# Reading a nanobody interface with FeoA, mutation by mutation

A surface made of strands and short loops poses a mixed chemical problem. A binder must cover exposed nonpolar side chains while finding partners for the backbone groups and charges between them, which would otherwise be satisfied by water. The site studied here, on the ferrous iron uptake protein FeoA from Eubacteriales, was of this kind. Every structure and outcome below was computed rather than measured, with effects on binding estimated from modelled interfaces.

Target sequence: MRSPLSMVNRGRQVIIHQVEGCRKTKRHLEEMGFLPGTIVAVCQTSGGPMVVEVRGSKVMLGKSLAENIKVIHCCEREVGR

Starting nanobody: QVQLQESGGGLVQAGGSLRLSCAASGTTLSKYYVGWYRQAPGKQREWVAGILSNGKIVYADFVKGRFTISRDNAKNTVFLQMNSLKPEDTAVYYCNRQTASASDADDPWGKGTQVTVSS

Modelled complex:
Amino acid sequence: MRSPLSMVNRGRQVIIHQVEGCRKTKRHLEEMGFLPGTIVAVCQTSGGPMVVEVRGSKVMLGKSLAENIKVIHCCEREVGR
Amino acid sequence: QVQLQESGGGLVQAGGSLRLSCAASGTTLSKYYVGWYRQAPGKQREWVAGILSNGKIVYADFVKGRFTISRDNAKNTVFLQMNSLKPEDTAVYYCNRQTASASDADDPWGKGTQVTVSS
Repeated sequence: MRSPLSMVNRGRQVIIHQVEGCRKTKRHLEEMGFLPGTIVAVCQTSGGPMVVEVRGSKVMLGKSLAENIKVIHCCEREVGR
Repeated sequence: QVQLQESGGGLVQAGGSLRLSCAASGTTLSKYYVGWYRQAPGKQREWVAGILSNGKIVYADFVKGRFTISRDNAKNTVFLQMNSLKPEDTAVYYCNRQTASASDADDPWGKGTQVTVSS
């Protein structure tokens, strides 16, 4: 059930399985906090770029970067802090 | 305050097994995504496995059936059973519960438990 993050609907949470792309792209995504095993929430989508939340920070991702992040669907919602 | 304590590490020969434990206080682990991670000296922390609140289990590709994550809700504990251990599995192993909205300050990393696999 792996899909790119770019295809995930607003209001969903996912687990990062794998980050793809060239070495520069992978390093860039890692520096923003997108690492395998990290939970990400999709806050907003606008047909191209999306706003996601990862480790307490909201990050705007362009479509091409979001396509490089493969995720596993996760049905749970956050419970408390 | 939330506290997670890793235990069960040690020295083991290649091909051997270890069972790691992640015991929690101040939180109910079954309500959260809980992951196991590992870090060898000089390397980045690497994801191993995770268990979601609904019980769904996910593994990193390198695990391929050698490790099994599980949860005992009555004990508020998550386990990692590691079989067929190899020297490259040598690392400090950490558990961490995660939410998208919580920072490292909200859910800090613990000291971990050392796993050393000798040839």

Numbering runs sequentially along each chain, without an antibody scheme. At the start, the nanobody's Tyr33 in CDR1 and framework Tyr37 and Trp47 gathered around target Gly37. CDR2 lay along target Ile72 to Glu76, while CDR3 reached from the target strand carrying Ile39 to the loop at Arg55 and Gly56. Each variant was made from, and compared with, the best design so far, called the baseline.

## N54K and Q98M

Asn54 in CDR2 grazed target Cys75 and Glu76, and Gln98 in CDR3 hydrogen-bonded to the backbone of target Ile39. With lysine and methionine in their places, predicted binding was about the same. Lys54 rested against Glu76, but Met98 lost the hydrogen bond and binder Tyr33 let go of target Gly37. Gains and losses may have cancelled, and the starting design remained the baseline.

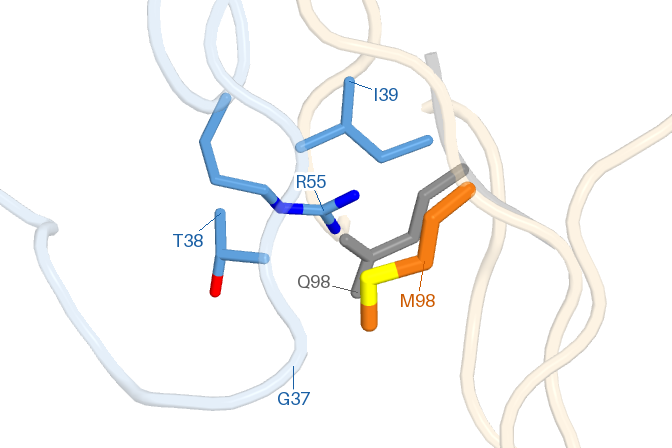
Q98M, with the old side chain gray, the new one orange, and target Gly37, Thr38, Ile39 and Arg55 blue. Dashes in these pictures mark polar contacts in a single prediction; some don't hold up in repeat predictions, and the text doesn't count them.

## A100I

Isoleucine replaced CDR3 Ala100, which sat against target Val40, Ala41 and Glu53 and paired its backbone with those of Arg55 and Gly56. Computed binding went down. Ile100 additionally reached target Gln13 and Ile39 but lost the hydrogen bond to Arg55. Its branched bulk probably displaced the backbone, costing more than the added contact repaid.

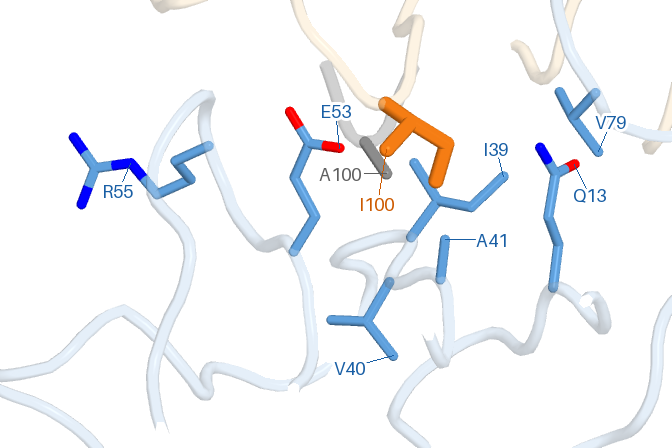
A100I among target Gln13, Ile39, Val40, Ala41, Glu53 and Arg55.

## Y32N and N96K

These mutations changed two marginal contacts, CDR1 Tyr32 near target Val79 and CDR3 Asn96 near target Arg55. The pair was predicted to be harmless, though it did not displace the baseline. Neither new residue kept a steady contact, and binder Tyr33 again released target Gly37, suggesting that these particular interactions were dispensable.

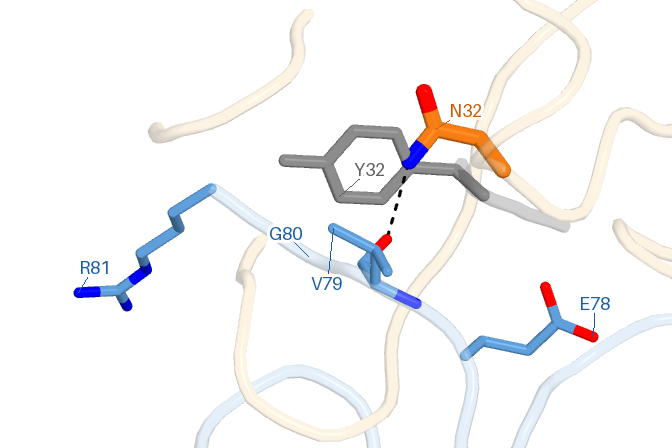
Y32N near target Glu78, Val79, Gly80 and Arg81.

## L52I and Y59F

In CDR2, Leu52 lay against target Cys74 and Glu76, and the backbone of Tyr59 hydrogen-bonded to target His17. Changing them to isoleucine and phenylalanine brought a predicted gain, and both entered the baseline. Ile52 kept Cys74 and traded Glu76 for target Ile15, plausibly a better neighbour for a hydrocarbon side chain. Phe59 kept the backbone bond, which needed no hydroxyl. Neither mutation was tested alone.

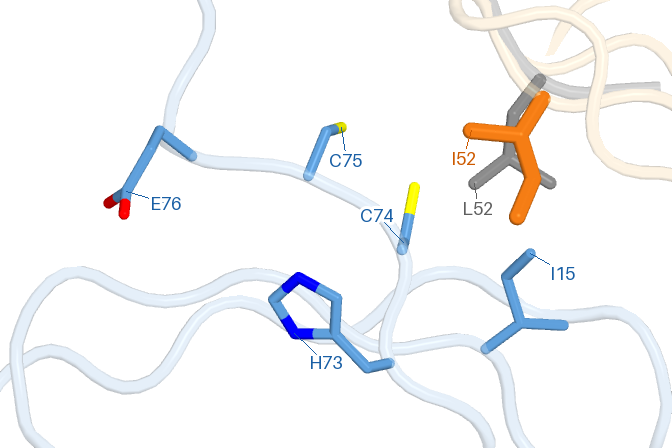
L52I beside target Ile15, Cys74 and Glu76.

## A100P

Ala100, with its side chain on target Val40, Ala41 and Glu53 and its backbone bonded to Arg55 and Gly56, became proline. Predicted binding was stronger, making this the new baseline. Pro100 added contact with target Gln13 and Ile39, as isoleucine had, yet preserved the backbone pairing. Its compact ring apparently filled the space without pushing the loop away, and may also have stiffened CDR3 in a suitable shape.

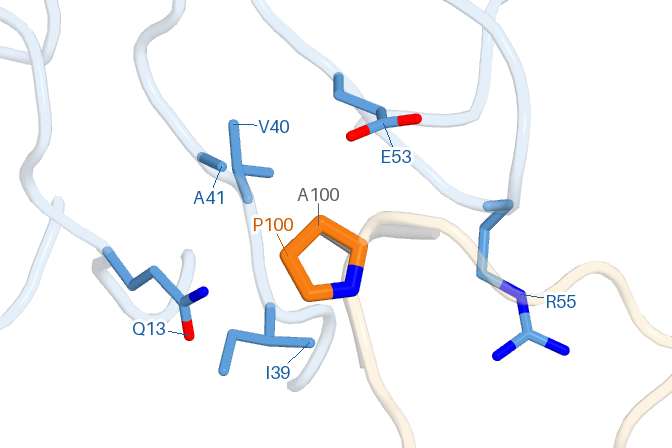
A100P among target Gln13, Ile39, Val40, Ala41, Glu53 and Arg55.

## Q98I and S103N

Isoleucine replaced Gln98, which bonded to the backbone of target Ile39 and leaned on Arg55. Asparagine replaced CDR3 Ser103, which skimmed target Arg55 and Gly56. The predicted loss was large. No reliable arrangement of the complex emerged, so contacts could not explain it. Since methionine had been tolerated at 98, branching close to the backbone was one possible cause.

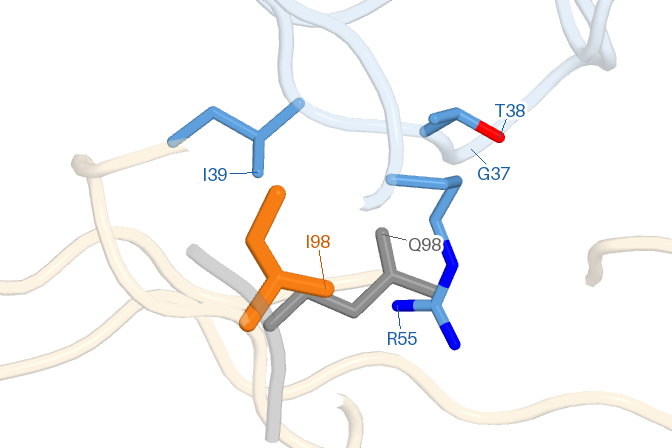
Q98I laid onto the earlier design's pose, with target Gly37, Thr38, Ile39 and Arg55.

## S103K

Ser103, at the fringe of target Arg55 and Gly56, was changed alone to lysine. Computed binding held steady, and the baseline stayed. Lys103 made the same faint contacts, so its flexible side chain probably kept its charge in solvent, away from the arginine.

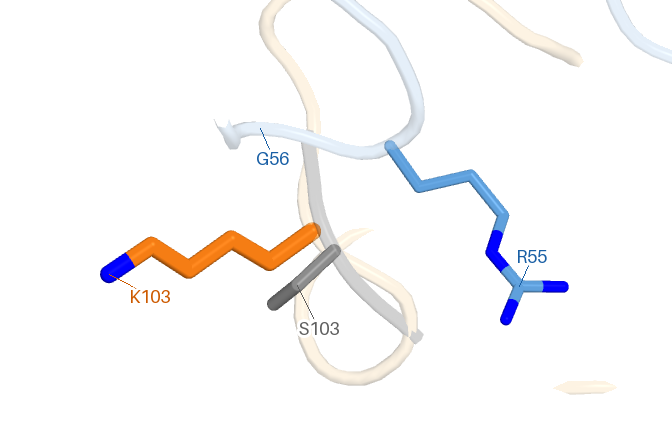
S103K near target Arg55 and Gly56.

## S101A

This mutation removed the hydroxyl from CDR3 Ser101, which brushed target Glu53 and Gly56. It was predicted to be neutral and was not retained. Alanine touched the same residues just as lightly, implying that the hydroxyl had contributed little.

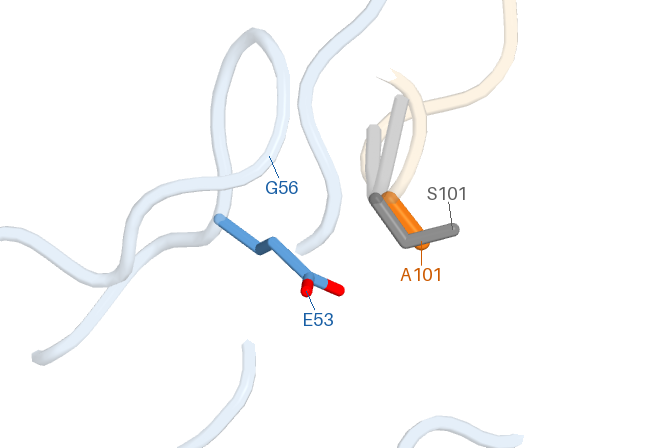
S101A near target Glu53 and Gly56.

## N96D and S103E

Asn96 and Ser103, both in slight contact with target Arg55, became acidic residues. The combination was predicted to weaken binding. Asp96 formed a salt bridge with Arg55, but binder Asp104 lost its own, and Glu103 found no lasting partner. The added charge seems merely to have competed for an arginine that was already paired.

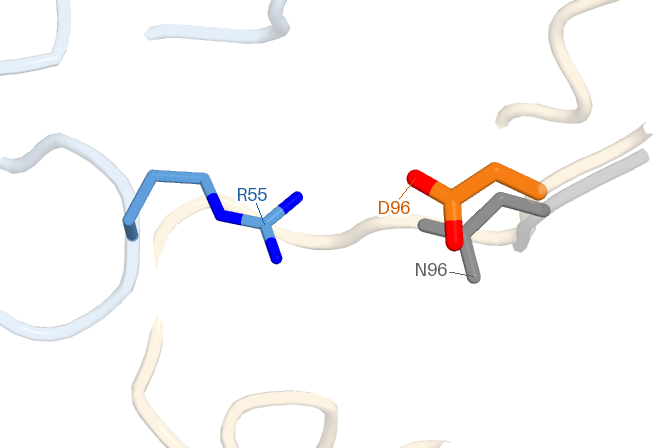
N96D beside target Arg55.

## K56H and S103F

Histidine replaced CDR2 Lys56, which hydrogen-bonded to the backbone of target His73, and phenylalanine replaced Ser103 at the edge of the target's Arg55 loop. Computed binding fell sharply. His56 made no stable contact, perhaps because it lacked lysine's reach, and Phe103 only grazed Arg55. Binder Tyr33 and Gln98 also lost some packing, so the damage could not be assigned to either mutation.

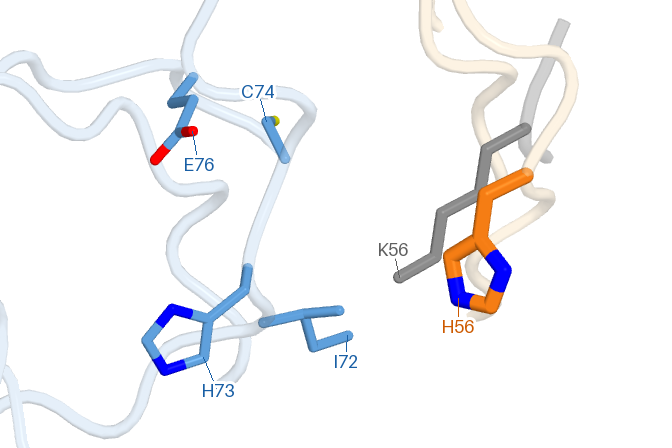
K56H near target Ile72, His73, Cys74 and Glu76.

## N96Q and P100L

Asn96, lightly touching target Arg55, became glutamine. Pro100, seated between the target's Ile39 strand and Arg55 loop, became leucine. Predicted binding was weaker. Gln96 remained peripheral, while Leu100 lost both the contact with target Glu53 and the backbone bond to Arg55. As with isoleucine, a larger side chain may have disturbed the backbone pairing.

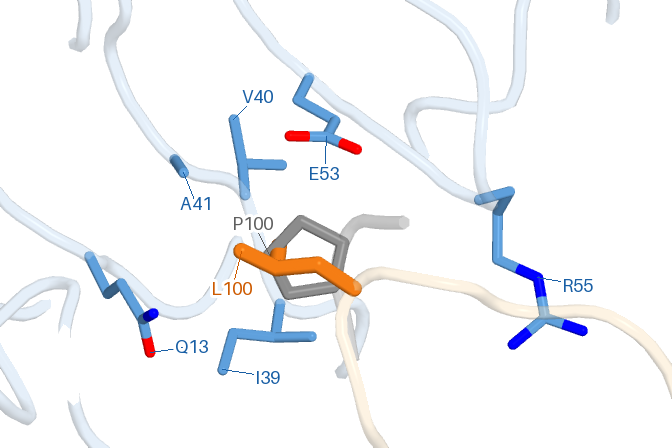
P100L among target Gln13, Ile39, Val40, Ala41, Glu53 and Arg55.

## Q98N and S101T

Gln98, spanning target Ile39 and Arg55, was shortened to asparagine, and Ser101, loosely adjoining target Glu53 and Gly56, became threonine. The result was a predicted loss. Asn98 kept the Ile39 hydrogen bond but lay against target Thr38 instead of Arg55, and Thr101 pressed on Glu53. Binder Tyr33 and Lys56 lost their bonds to the target backbone, suggesting a shift that spread beyond CDR3.

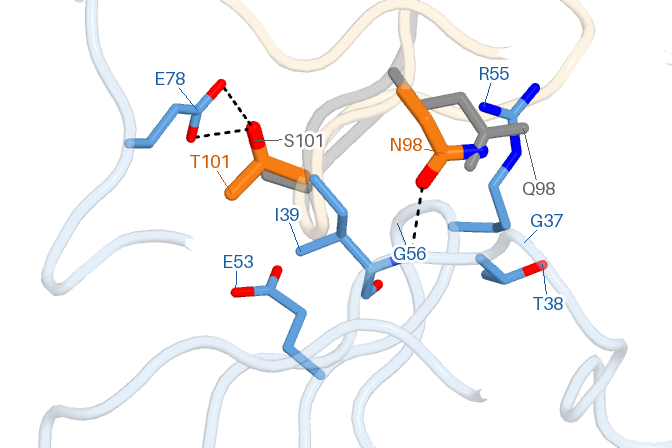
Q98N and S101T with target Thr38, Ile39, Glu53, Arg55 and Gly56.

## Y33Q and V58P

Tyr33 covered target Ile15, Gly37 and Ile39 and bonded to the Gly37 backbone, while CDR2 Val58 rested on target Ile72. Substituting glutamine and proline was predicted to be very harmful. The variant had no dependable modelled pose. Loss of the aromatic surface, distortion of the CDR2 backbone by proline, or both could have been responsible.

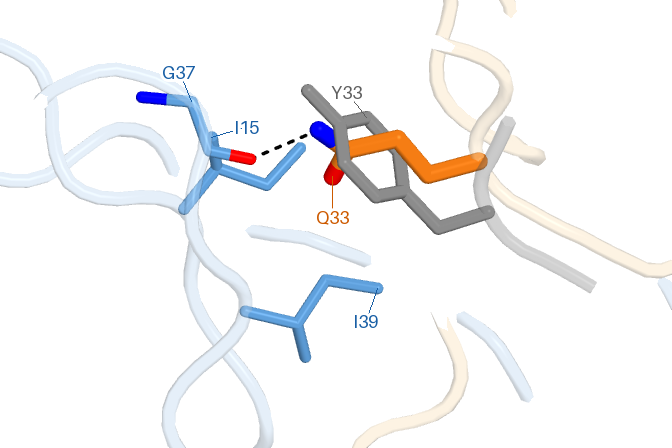
Y33Q with target Ile15, Gly37 and Ile39.

## K56R and A102P

Arginine replaced Lys56, the partner of the target His73 backbone, and proline replaced CDR3 Ala102, which skirted target Arg55 and Gly56. Predicted binding was much weaker. Arg56 kept the hydrogen bond, Pro102 met target Glu53, and binder Asp106 gained a salt bridge to Arg55. However, binder Tyr33 lost its hold on target Gly37 and Ile39. Proline here may have reshaped the loop at Tyr33's expense, though its effect was not isolated.

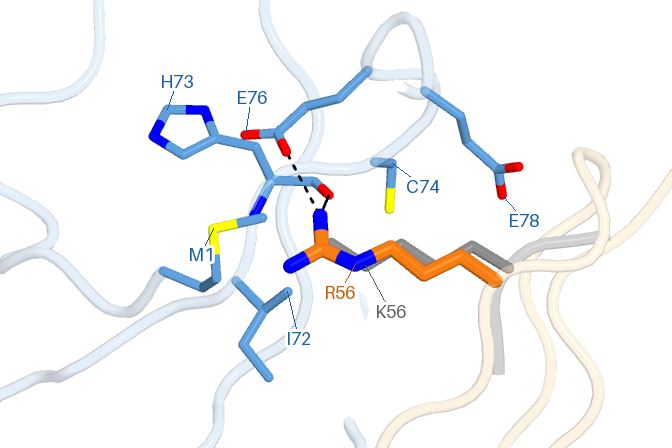
K56R near target Ile72, His73, Cys74 and Glu76.

## Y33S and D104T

Serine removed the Tyr33 ring from over target Ile15, Gly37 and Ile39, and threonine removed the CDR3 Asp104 charge that paired with target Arg55. A large predicted loss followed, and the nanobody could not be placed with confidence. Giving up both a nonpolar cover and a salt bridge was a likely cause, although their shares were unknown.

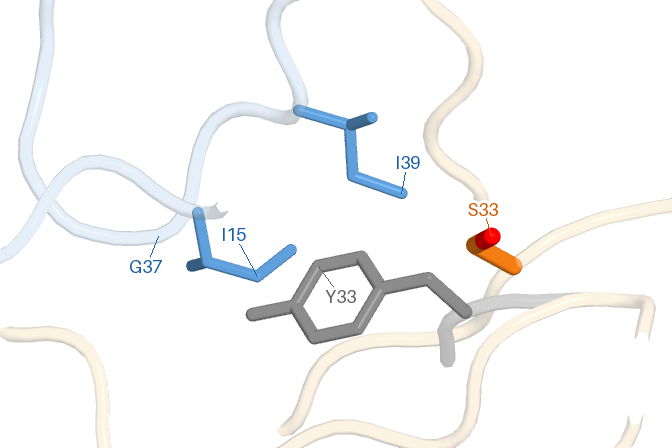
Y33S with target Ile15, Gly37 and Ile39.

## S53Y and D107S

CDR2 Ser53, which had no persistent contact in this baseline, became tyrosine, and CDR3 Asp107, on the outskirts of target Arg55, became serine. Computed binding went up, and both mutations were carried forward. Tyr53 lightly touched target Gln13, Ile39 and Cys74, Ser107 stayed marginal, and binder Asn96 gained a hydrogen bond to Arg55. Extra coverage or a better arrangement around the arginine could have helped, but these modest changes did not settle which.

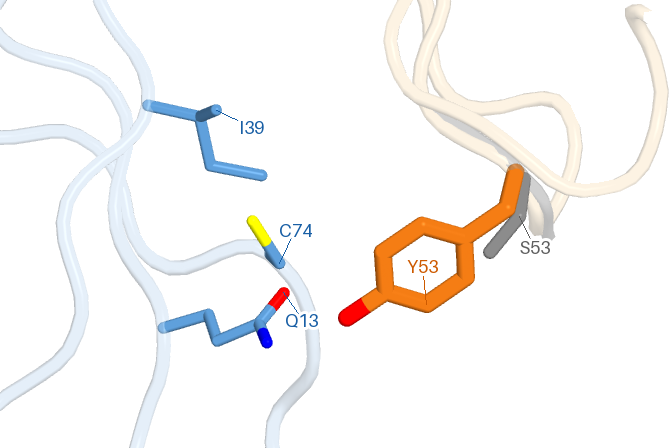
S53Y near target Gln13, Ile39 and Cys74.

## Y53S and P100A

This variant restored the original residues at Tyr53, which skimmed target Gln13, Ile39 and Cys74, and at Pro100, which bridged the target's Ile39 strand and Arg55 loop. It was predicted to weaken binding greatly. Ser53 had no steady partner. Ala100 kept target Ile39, Val40 and Ala41 but lost Gln13, Glu53 and the backbone pairing. Alanine had supported that pairing earlier, so it may simply have held the loop less reliably than proline.

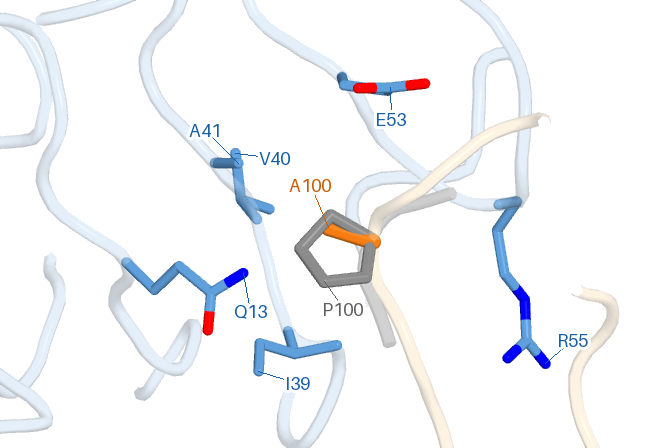
P100A among target Gln13, Ile39, Val40, Ala41, Glu53 and Arg55.

## Y53R and P100L

Arginine replaced Tyr53, loosely set by target Gln13, Ile39 and Cys74, and leucine replaced Pro100, the backbone partner of target Arg55 and Gly56. Computed binding dropped steeply. Arg53 lay against target Val79, while Leu100 lost target Glu53 and the backbone bonds. Crowding at position 100 was again a plausible contributor.

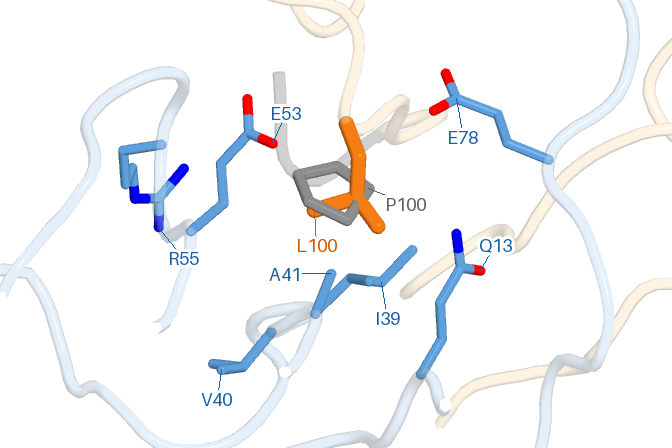
P100L with target Gln13, Ile39, Ala41, Glu53, Arg55 and Glu78.

## P100L

Leucine alone replaced Pro100, which nestled against target Gln13, Ile39, Val40, Ala41 and Glu53 and bonded to the Arg55 and Gly56 backbone. Predicted binding was far weaker. Leu100 retained only Gln13, Ile39 and Ala41, and binder Tyr33, Tyr37 and Ile52 each lost some packing. Leucine was thus sufficient for a large predicted loss, probably because its bulk kept the surfaces from closing.

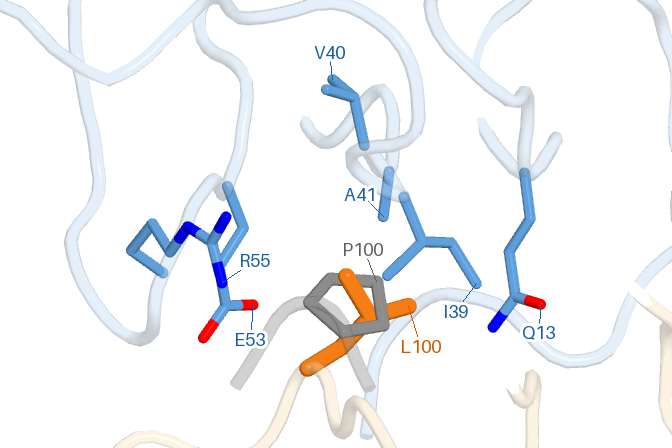
P100L among target Gln13, Ile39, Val40, Ala41, Glu53 and Arg55.

## L52I, S53Y, Y59F, A100P and D107S together

The best design carried these five mutations. Its predicted binding was far stronger than that of the starting nanobody, and its interface was modelled with confidence.

Final nanobody: QVQLQESGGGLVQAGGSLRLSCAASGTTLSKYYVGWYRQAPGKQREWVAGIIYNGKIVFADFVKGRFTISRDNAKNTVFLQMNSLKPEDTAVYYCNRQTPSASDADSPWGKGTQVTVSS

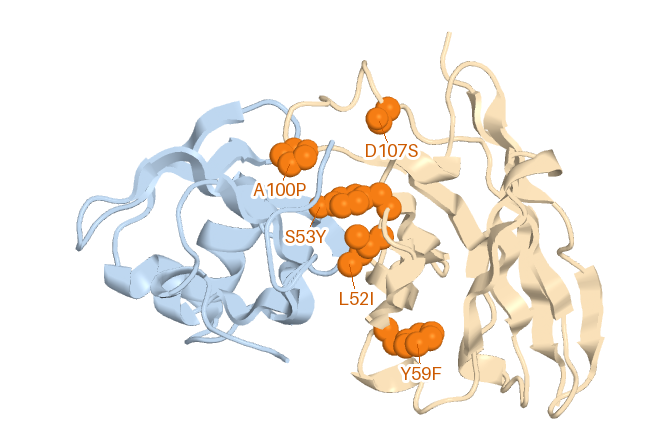
The final complex, with the target pale blue, the binder pale orange and side chains that differ from the start as orange spheres.

## What the predictions favored

The predictions favored close nonpolar fit that preserved hydrogen bonds to the target's backbone. The clearest case was binder position 100, where compact proline covered the surface around target Ile39 to Ala41 while staying paired with Arg55 and Gly56. Alanine did less well, and isoleucine and leucine were predicted to be harmful.

Around target Ile15 and Gly37, the favored design used aromatic Tyr33, Tyr37 and Trp47 with aliphatic Ile52, while Val58 covered target Ile72. Long hydrogen-bond donors, Lys56 and Gln98, reached the backbones of target His73 and Ile39, although methionine was tolerated at 98. Target Arg55 was served by acidic Asp104 and neutral Asn96, and target Arg2 by Asp61. Tyr53 and Ser107 were favored as a pair. Most of this evidence came from double mutations, and binder positions 37, 47 and 61 were never varied.

Peripheral positions 101 and 103 accepted alanine and lysine, respectively, without predicted benefit. The changes to avoid, on these predictions, were extra bulk at 100 and the combinations that removed the ring at 33, crowded acids around target Arg55, shortened the donors at 56 or 98, put isoleucine at 98, or introduced proline at 58 or 102.